# Swapping side chains in an antibody against a DRBM domain-containing protein

The target is a DRBM domain-containing protein from Lactarius akahatsu, possibly just one domain of it.

Target sequence: MSCPVDPVRDLNNYLQGHSRGNLTTLLSWETTQQGPPHQVMHYATAKFQGQGIGYGNGLSKGMAKAMATAEALQYLRQMYPN

Starting antibody Fv, with its heavy (H:) and light (L:) chains each numbered sequentially: VH: QVQLQESGPGLVAPSQSLSITCTVSGFSLTLAKVNWVRQPPGKGLEWLGMIDFFGTTTYNSALKSRLSISKDNSKSQVFLKMNSLHTDDTARYYCARMERGSLDYWGQGTTVTVSS VL: DIVLTQSPASLSASVGETVTITCRASGNIKNILAWYQQKQGKSPQLLVYYASTLADGVPSRFSGSGSGTQYSLKINSLQPDDFGSYYCQHYDKKLTFGGGTKLEIK

The two are predicted to dock like this:
């Protein structure tokens, strides 16, 4: 699979373009951060039905969420294909 | 509530194969990754391998040639098979659920002894 | 592959004391580190994930810390129920465990 340019947009398009709005209500994200003030690392989990299906980390919250979202999208495409 | 339970043969002869079943409840195998870990008597924990949401497996490199992990989502079962056993494979074998890269629920384990 | 080195291999301490167990990684593991407690004859139980986040139901006298390659588990006010073995663990495609630390309570 190619490397996504914008996983959040790609997920939104997947959810809307495939009439999968009910899946949206089963998705949620959580983030944490850790490390000293000069080296903070962010962690994100994309959850589906309360279970983690995508994980990410990065130097910003946005990077961590994007990585987790890319994994979650791969899960959803495979479990709920067209 | 989440539970995992291992069931295995107990005693197995050298050169034979080991088969262990992990039965899970309280979660779906399509929403979780499951890992196998063993512990020889008096020794530490050794990771064996993992099976993901889709049935894709990853194994401990040192044991890969002898291991096979599979699952049946509808039966809520994960299977471990190890071939060409030797006495060093005597251990307690665990299955465990993965969340956030850590193992948040473990089975009670089943002891397998490899001996003549 | 990452190697985790725990120290000490064993220690003894009295009820009420505070102990610290360390886990050193062969490379930067970016706080992707878990700690487990294994009581004699029982399965391991998750104590800490992401280096410092306590798992649900774990008493606040347990705490994890560290970054980069150096991590620690601290147990304040040891209770009789705390004896057993402690393991650190990292995940990056594959799981790796530390060698363990055996804690004996007197």
């Amino acid at each position: 699979m190619s490397c996504p340019v914008d996983p959040v947009r790609d997920l939104n398009n997947y959810l809307q373009g495939h009439s999968r709005g009910n899946l949206t209500t089963l998705l949620s994200w959580e983030t944490t951060q850790q490390g000293p003030p000069h080296q903070v690392m962010h962690y994100a989990t994309a959850k589906f039905q309360g279970q983690g299906i995508g994980y990410g980390n990065g130097l910003s919250k946005g990077m961590a969420k994007a990585m987790a979202t890319a994994e979650a999208l791969q899960y959803l495409r495979q479990m709920y294909p067209n | 509530q989440v539970q995992l339970q291992e069931s295995g043969p107990g005693l197995v002869a050298p050169s034979q194969s080991l088969s262990i079943t992990c039965t899970v409840s309280g979660f779906s195998l399509t929403l979780a990754k499951v890992n196998w870990v063993r512990q020889p008597p008096g020794k530490g924990l050794e990771w064996l391998g993992m099976i993901d949401f889709f049935g894709t497996t990853t194994y401990n490199s040192a044991l890969k040639s002898r291991l096979s992990i599979s699952k049946d989502n509808s039966k809520s079962q994960v299977f471990l098979k190890m071939n060409s056993l030797h006495t060093d494979d005597t251990a307690r074998y665990y299955c465990a659920r993965m969340e956030r890269g850590s193992l948040d629920y473990w089975g009670q384990g089943t002891t397998v002894t490899v001996s003549s | 592959d990452i190697v985790l080195t725990q120290s000490p291999a064993s220690l003894s301490a009295s009820v009420g004391e505070t102990v610290t167990i360390t886990c050193r990684a062969s490379g930067n593991i970016k706080n992707i580190l878990a700690w487990y407690q294994q009581k004699q004859g029982k399965s391991p139980q998750l104590l800490v994930y992401y280096a410092s986040t306590l798992a649900d139901g774990v008493p606040s006298r347990f705490s994890g810390s560290g970054s980069g390659t150096q991590y620690s588990l601290k147990i304040n006010s040891l209770q009789p129920d705390d004896f057993g073995s402690y393991y650190c663990q990292h995940y990056d495609k594959k799981l790796t465990f530390g060698g363990g630390t055996k804690l004996e309570i007197k």

All structures and binding effects described here are computed predictions, and none has been measured.

## Variant 1

Swapping H:arginine 100 to isoleucine and L:serine 52 to threonine produces far looser predicted binding than the starting design. Originally, H:Arg100 forms a salt bridge with the target's Glu30 and rests against its Tyr55, though close to its like-charged Lys47. L:Ser52 hydrogen bonds to the target's Gln34.

The variant cannot be placed reliably on the target. Threonine keeps a hydroxyl whereas isoleucine has no charge, so losing the salt bridge is a plausible cause.

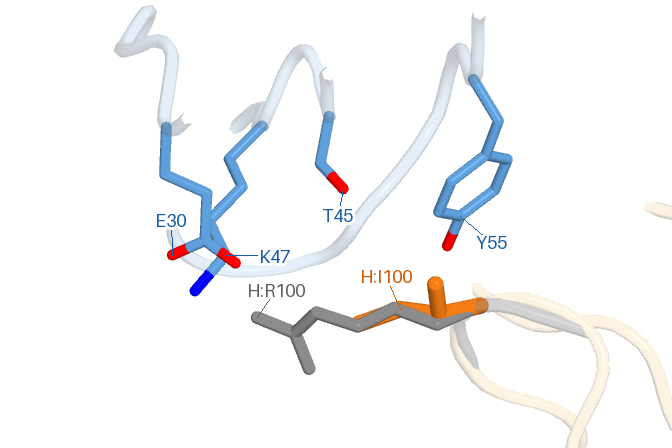
H:Arginine 100 to isoleucine, overlaid on the earlier pose, with the old side chain gray, the new one orange and target Glu30, Thr45, Lys47 and Tyr55 blue. Throughout, dashed lines are the polar contacts of just the one model drawn; the text follows the consensus of the predictions, so the two can differ.

## Variant 2

The sequence containing H:glycine 101 to glutamine is predicted to bind about as tightly as the start. Glycine makes no lasting contact, while glutamine reaches the target's Tyr55, and H:Leu31 also picks up the target's Phe48. The added contacts bring no clear benefit, so the start remains the best design so far.

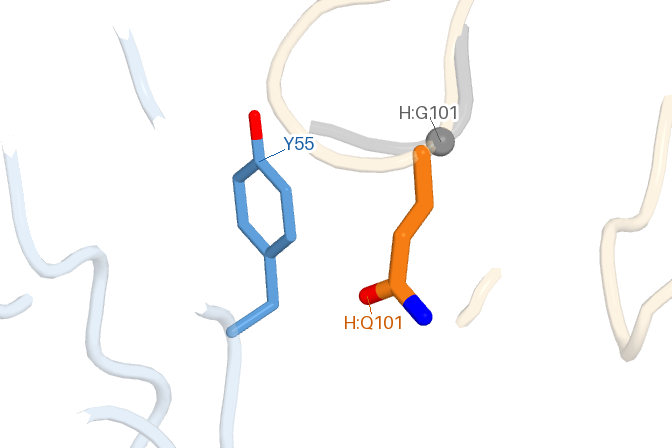
H:Glycine 101 to glutamine, beside target Tyr55.

## Variant 3

With H:phenylalanine 53 to tyrosine and L:threonine 53 to serine, predicted engagement with the target fades sharply. Before the swaps, H:Phe53 lies against the target's Tyr75 and L:Thr53 hydrogen bonds to its Gln34. Afterward, no dependable binding arrangement emerges. Tyrosine's hydroxyl may be costly to bury, or threonine's methyl may help position its loop. Neither swap is kept.

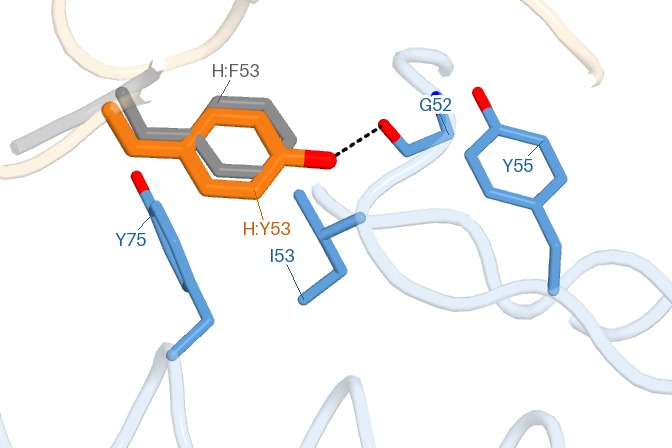
H:Phenylalanine 53 to tyrosine, with target Gly52, Ile53, Tyr55 and Tyr75.

## Variant 4

The L:isoleucine 32 to proline variant is predicted to bind better than the start. Isoleucine only grazes the target's Tyr43, whereas proline settles against it. Proline's ring often sits well on aromatic side chains, and its restricted backbone may steady this loop.

Elsewhere, H:Arg97 gains a hydrogen bond to the target's Gln51, and L:Tyr50 meets its Thr32. This becomes the best design so far.

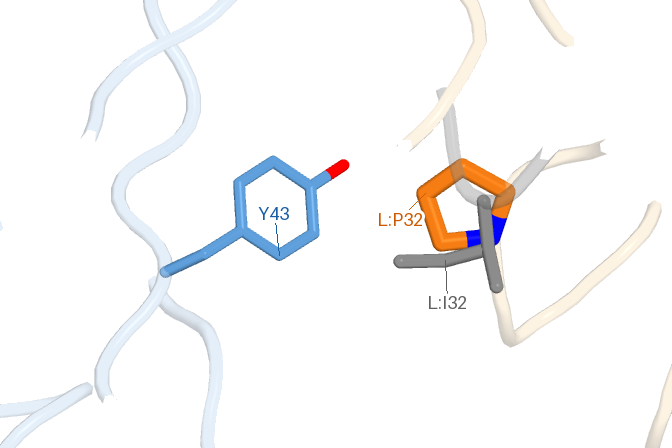
L:Isoleucine 32 to proline, beside target Tyr43.

## Variant 5

On swapping H:glutamate 99 to tyrosine and L:serine 52 to tyrosine, affinity is expected to decrease greatly. H:Glu99 hydrogen bonds to the target's Tyr55 and the backbone of its Gly52; tyrosine trades both bonds for contact with its Thr45.

L:Tyr52 makes fuller contact with the target's Gln34 than serine does, and H:Arg100 gains a hydrogen bond to its Thr45. These gains may not repay the loss of glutamate's bonds. Both swaps are dropped.

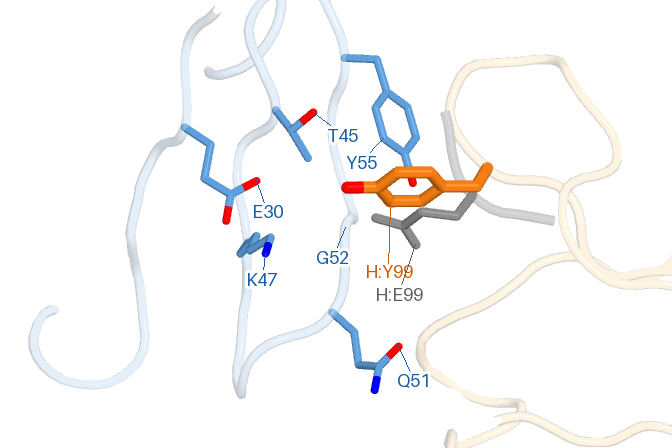
H:Glutamate 99 to tyrosine, with target residues including Thr45, Gly52 and Tyr55.

## Variant 6

Swapping H:leucine 31 to tyrosine and L:lysine 30 to arginine produces much looser modelled binding than the best design so far. H:Leu31 nestles against the target's Phe48, Gln49 and Gln51, while L:Lys30 merely brushes its Asn57. The new contacts cannot be assigned with confidence, but tyrosine may be too bulky for leucine's place. The pair is discarded.

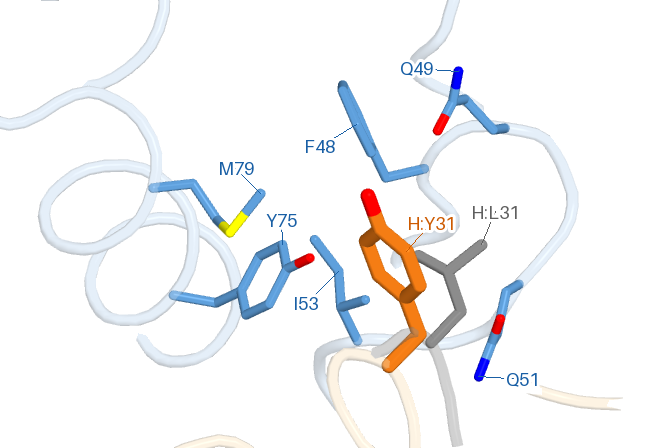
H:Leucine 31 to tyrosine, with target residues including Phe48, Gln49 and Gln51.

## Variant 7

The sequence containing H:arginine 100 to tryptophan and L:tyrosine 50 to leucine is predicted to bind far more loosely, and is set aside. No trustworthy complex results. Tryptophan cannot replace arginine's salt bridge to the target's Glu30, and leucine lacks the flat ring that L:Tyr50 lays against its Thr32 and Tyr43. Either loss could be responsible.

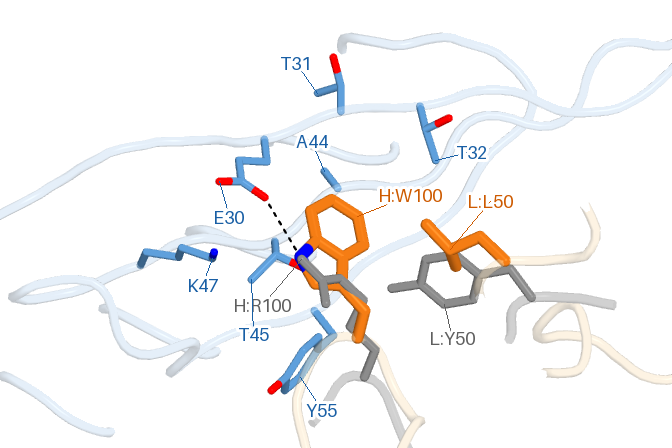
H:Arginine 100 to tryptophan and L:tyrosine 50 to leucine, with target residues including Glu30, Thr32, Lys47 and Tyr55.

## Variant 8

With H:phenylalanine 27 to arginine and H:phenylalanine 53 to asparagine, predicted engagement fades steeply, and the binder's placement becomes uncertain. H:Phe53 covers the target's Ile53 and Tyr75, a largely nonpolar surface that small, polar asparagine probably suits poorly. H:Phe27 hardly reaches the target's Gln51, but may support its own loop. Neither swap carries forward.

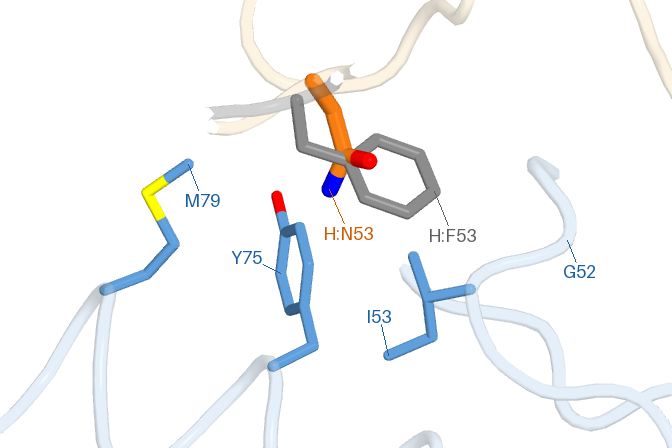
H:Phenylalanine 53 to asparagine, overlaid on the earlier pose, with target Gly52, Ile53, Tyr75 and Met79.

## Variant 9

The variant with H:phenylalanine 54 to glutamine and H:glutamate 99 to serine is predicted to bind much worse, with no reliable geometry to inspect. Glutamine probably cannot match the ring's contact with the target's Tyr75, Gln78 and Met79. Serine may also be too short to reproduce glutamate's hydrogen bonds. The best design so far is unchanged.

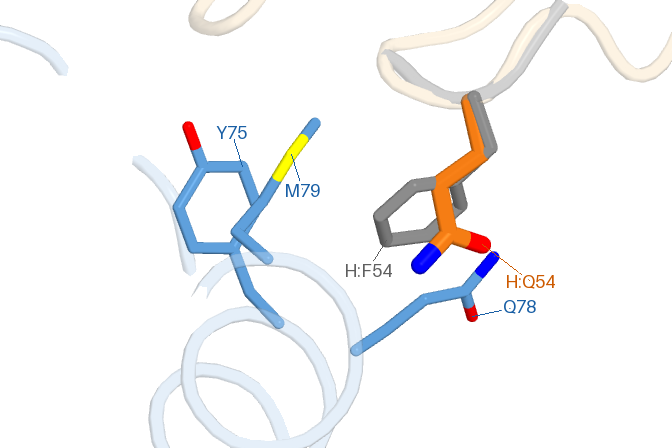
H:Phenylalanine 54 to glutamine, overlaid on the earlier pose, with target Tyr75, Gln78 and Met79.

## Variant 10

On swapping H:glycine 101 to glutamine and H:serine 102 to alanine, affinity is expected to increase. Glutamine again lies against the target's Tyr55, while neither residue at H:102 holds a steady contact. H:Arg100 now also presses against the target's Glu30, and L:Lys30 gains a backbone hydrogen bond to its Asn57.

The glutamine swap alone makes little difference in variant 2, so the gain may come from alanine, from the pair, or from glutamine in the presence of L:Pro32. Both swaps join the best design so far.

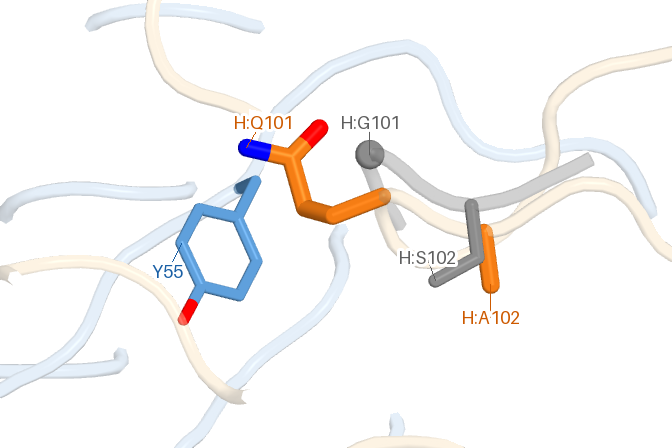
H:Glycine 101 to glutamine and H:serine 102 to alanine, with target Tyr55.

## Variant 11

Swapping H:phenylalanine 54 to tyrosine and L:lysine 30 to arginine produces roughly equivalent predicted binding, and neither is adopted. Tyrosine preserves the ring's contacts with the target's Tyr75, Gln78 and Met79, adding a hydrogen bond to the Tyr75 backbone. That bond may only repay the cost of removing the hydroxyl from water.

Arginine keeps the backbone bond to the target's Asn57. Its tolerance here suggests that H:Tyr31 is the larger problem in variant 6.

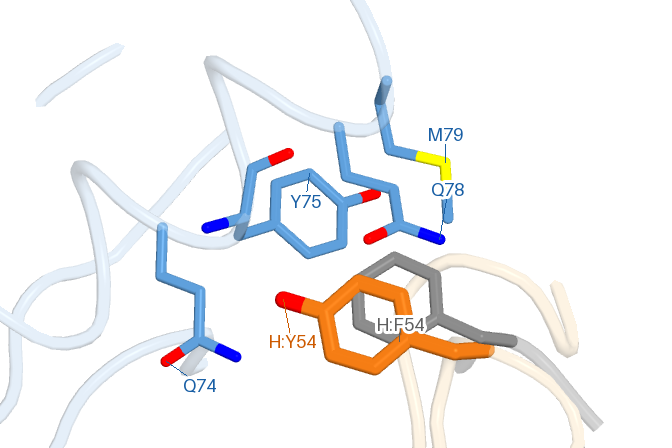
H:Phenylalanine 54 to tyrosine, with target Gln74, Tyr75, Gln78 and Met79.

## Variant 12

The sequence containing H:phenylalanine 27 to asparagine and L:proline 32 to serine is predicted to bind much more loosely, and its position on the target is unresolved. By now L:Pro32 touches both Tyr43 and Tyr55 of the target, and serine offers less nonpolar surface and less rigidity. Losing H:Phe27 could also unsettle its loop, despite its marginal target contact. Both swaps are left behind.

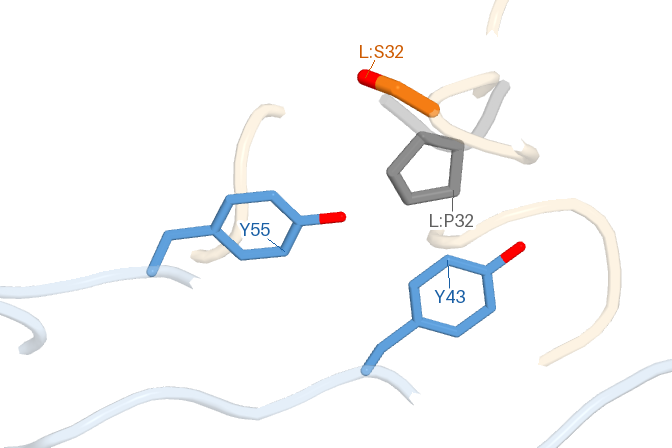
L:Proline 32 to serine, overlaid on the earlier pose, with target Tyr43 and Tyr55.

## Variant 13

With H:phenylalanine 27 to tyrosine and L:tyrosine 50 to tryptophan, predicted engagement fades. Either ring at H:27 only skims the target's Gln51. Tryptophan still covers the target's Thr32 and Tyr43, but loses tyrosine's hydrogen bond to its Thr45.

The three contacts gained in variant 10 also disappear, although H:Glu99 and L:Thr53 regain hydrogen bonds to the target's Tyr55 and Gln34, respectively. The larger ring may shift the whole fit. The pair is not kept.

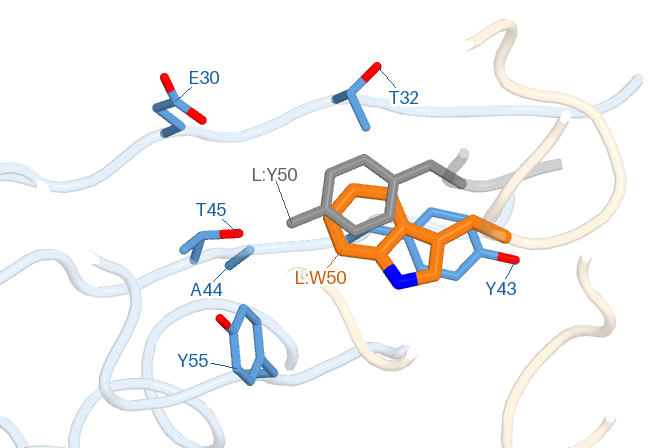
L:Tyrosine 50 to tryptophan, with target residues including Thr32, Tyr43 and Thr45.

## Variant 14

The variant with H:threonine 58 to aspartate and L:leucine 95 to tryptophan is predicted to bind better, and becomes the best design so far. Neither position has a steady target contact before or after. The only addition is L:Ser52 resting against the target's Gln34, so the contacts do not really explain the gain, and neither swap can be credited alone.

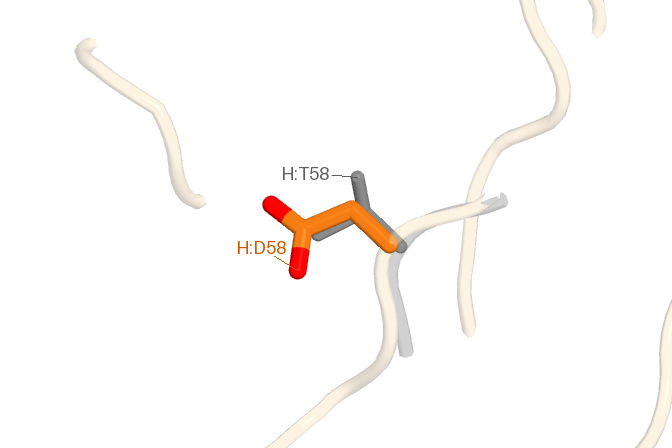
H:Threonine 58 to aspartate, with no target residue close enough to draw.

## Variant 15

On swapping L:proline 32 to serine and L:serine 52 to phenylalanine, affinity is expected to decrease sharply. Phenylalanine maintains contact with the target's Gln34, but L:Ser32 loses proline's hold on its Tyr43 and Tyr55.

Other contacts rearrange: H:Gln101 leaves the target's Tyr55, H:Glu99 bonds to that tyrosine instead of the target's Gly52, and L:Asn31 gains a hydrogen bond to its Tyr43. Together with variants 4 and 12, this suggests that proline helps organize the interface, though a bulky ring at L:52 may also hurt. Neither swap is retained.

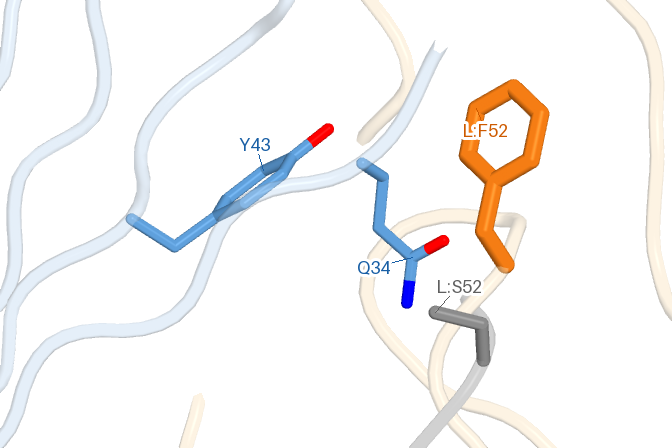
L:Serine 52 to phenylalanine, with target Gln34 and Tyr43.

## What this target wants from a binder

The overall best is variant 14, predicted to bind far better than the start, with a confidently modelled interface. It carries L:isoleucine 32 to proline, H:glycine 101 to glutamine, H:serine 102 to alanine, H:threonine 58 to aspartate and L:leucine 95 to tryptophan.

Final design: VH: QVQLQESGPGLVAPSQSLSITCTVSGFSLTLAKVNWVRQPPGKGLEWLGMIDFFGTTDYNSALKSRLSISKDNSKSQVFLKMNSLHTDDTARYYCARMERQALDYWGQGTTVTVSS VL: DIVLTQSPASLSASVGETVTITCRASGNIKNPLAWYQQKQGKSPQLLVYYASTLADGVPSRFSGSGSGTQYSLKINSLQPDDFGSYYCQHYDKKWTFGGGTKLEIK

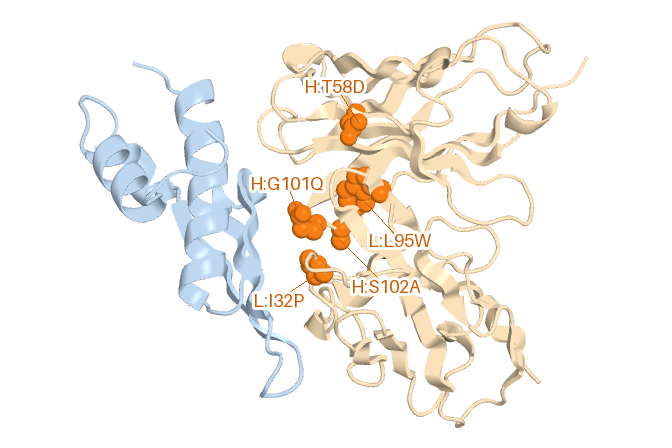
The final complex, with the target pale blue, the binder pale orange and side chains that differ from the start as orange spheres.

On the heavy chain, the predictions favor leucine at H:31 against the target's Phe48, Gln49 and Gln51, and phenylalanine at H:53 against its Ile53 and Tyr75. At H:54, either phenylalanine or tyrosine suits the target's helical Tyr75, Gln78 and Met79. The third heavy loop favors long polar side chains: H:Arg97 for the target's Gln51, H:Glu99 for its Gly52 backbone, H:Arg100 for its Glu30 and H:Gln101 for its Tyr55.

On the light chain, they favor proline at L:32 against the target's Tyr43 and Tyr55, the only gain traced to a single swap. Tyrosine at L:50 covers the target's Thr32 and Tyr43 while hydrogen bonding to its Glu30 and Thr45. Small L:Ala51 and L:Ser52 meet the target's Gln34, and L:Asn31 and the L:Lys30 backbone bond to its Asn57. H:Ala102, H:Asp58 and L:Trp95 belong to the favored design, though any contribution is probably indirect.

The predictions disfavor variants that remove the charge at H:99 or H:100, replace the rings at H:27, H:53, H:54 or L:32 with nonaromatic polar side chains, or add bulk at H:31, L:50 or L:52. Even tyrosine at H:53 is suspect. Each warning comes from paired swaps, so it applies most firmly to the combinations tried.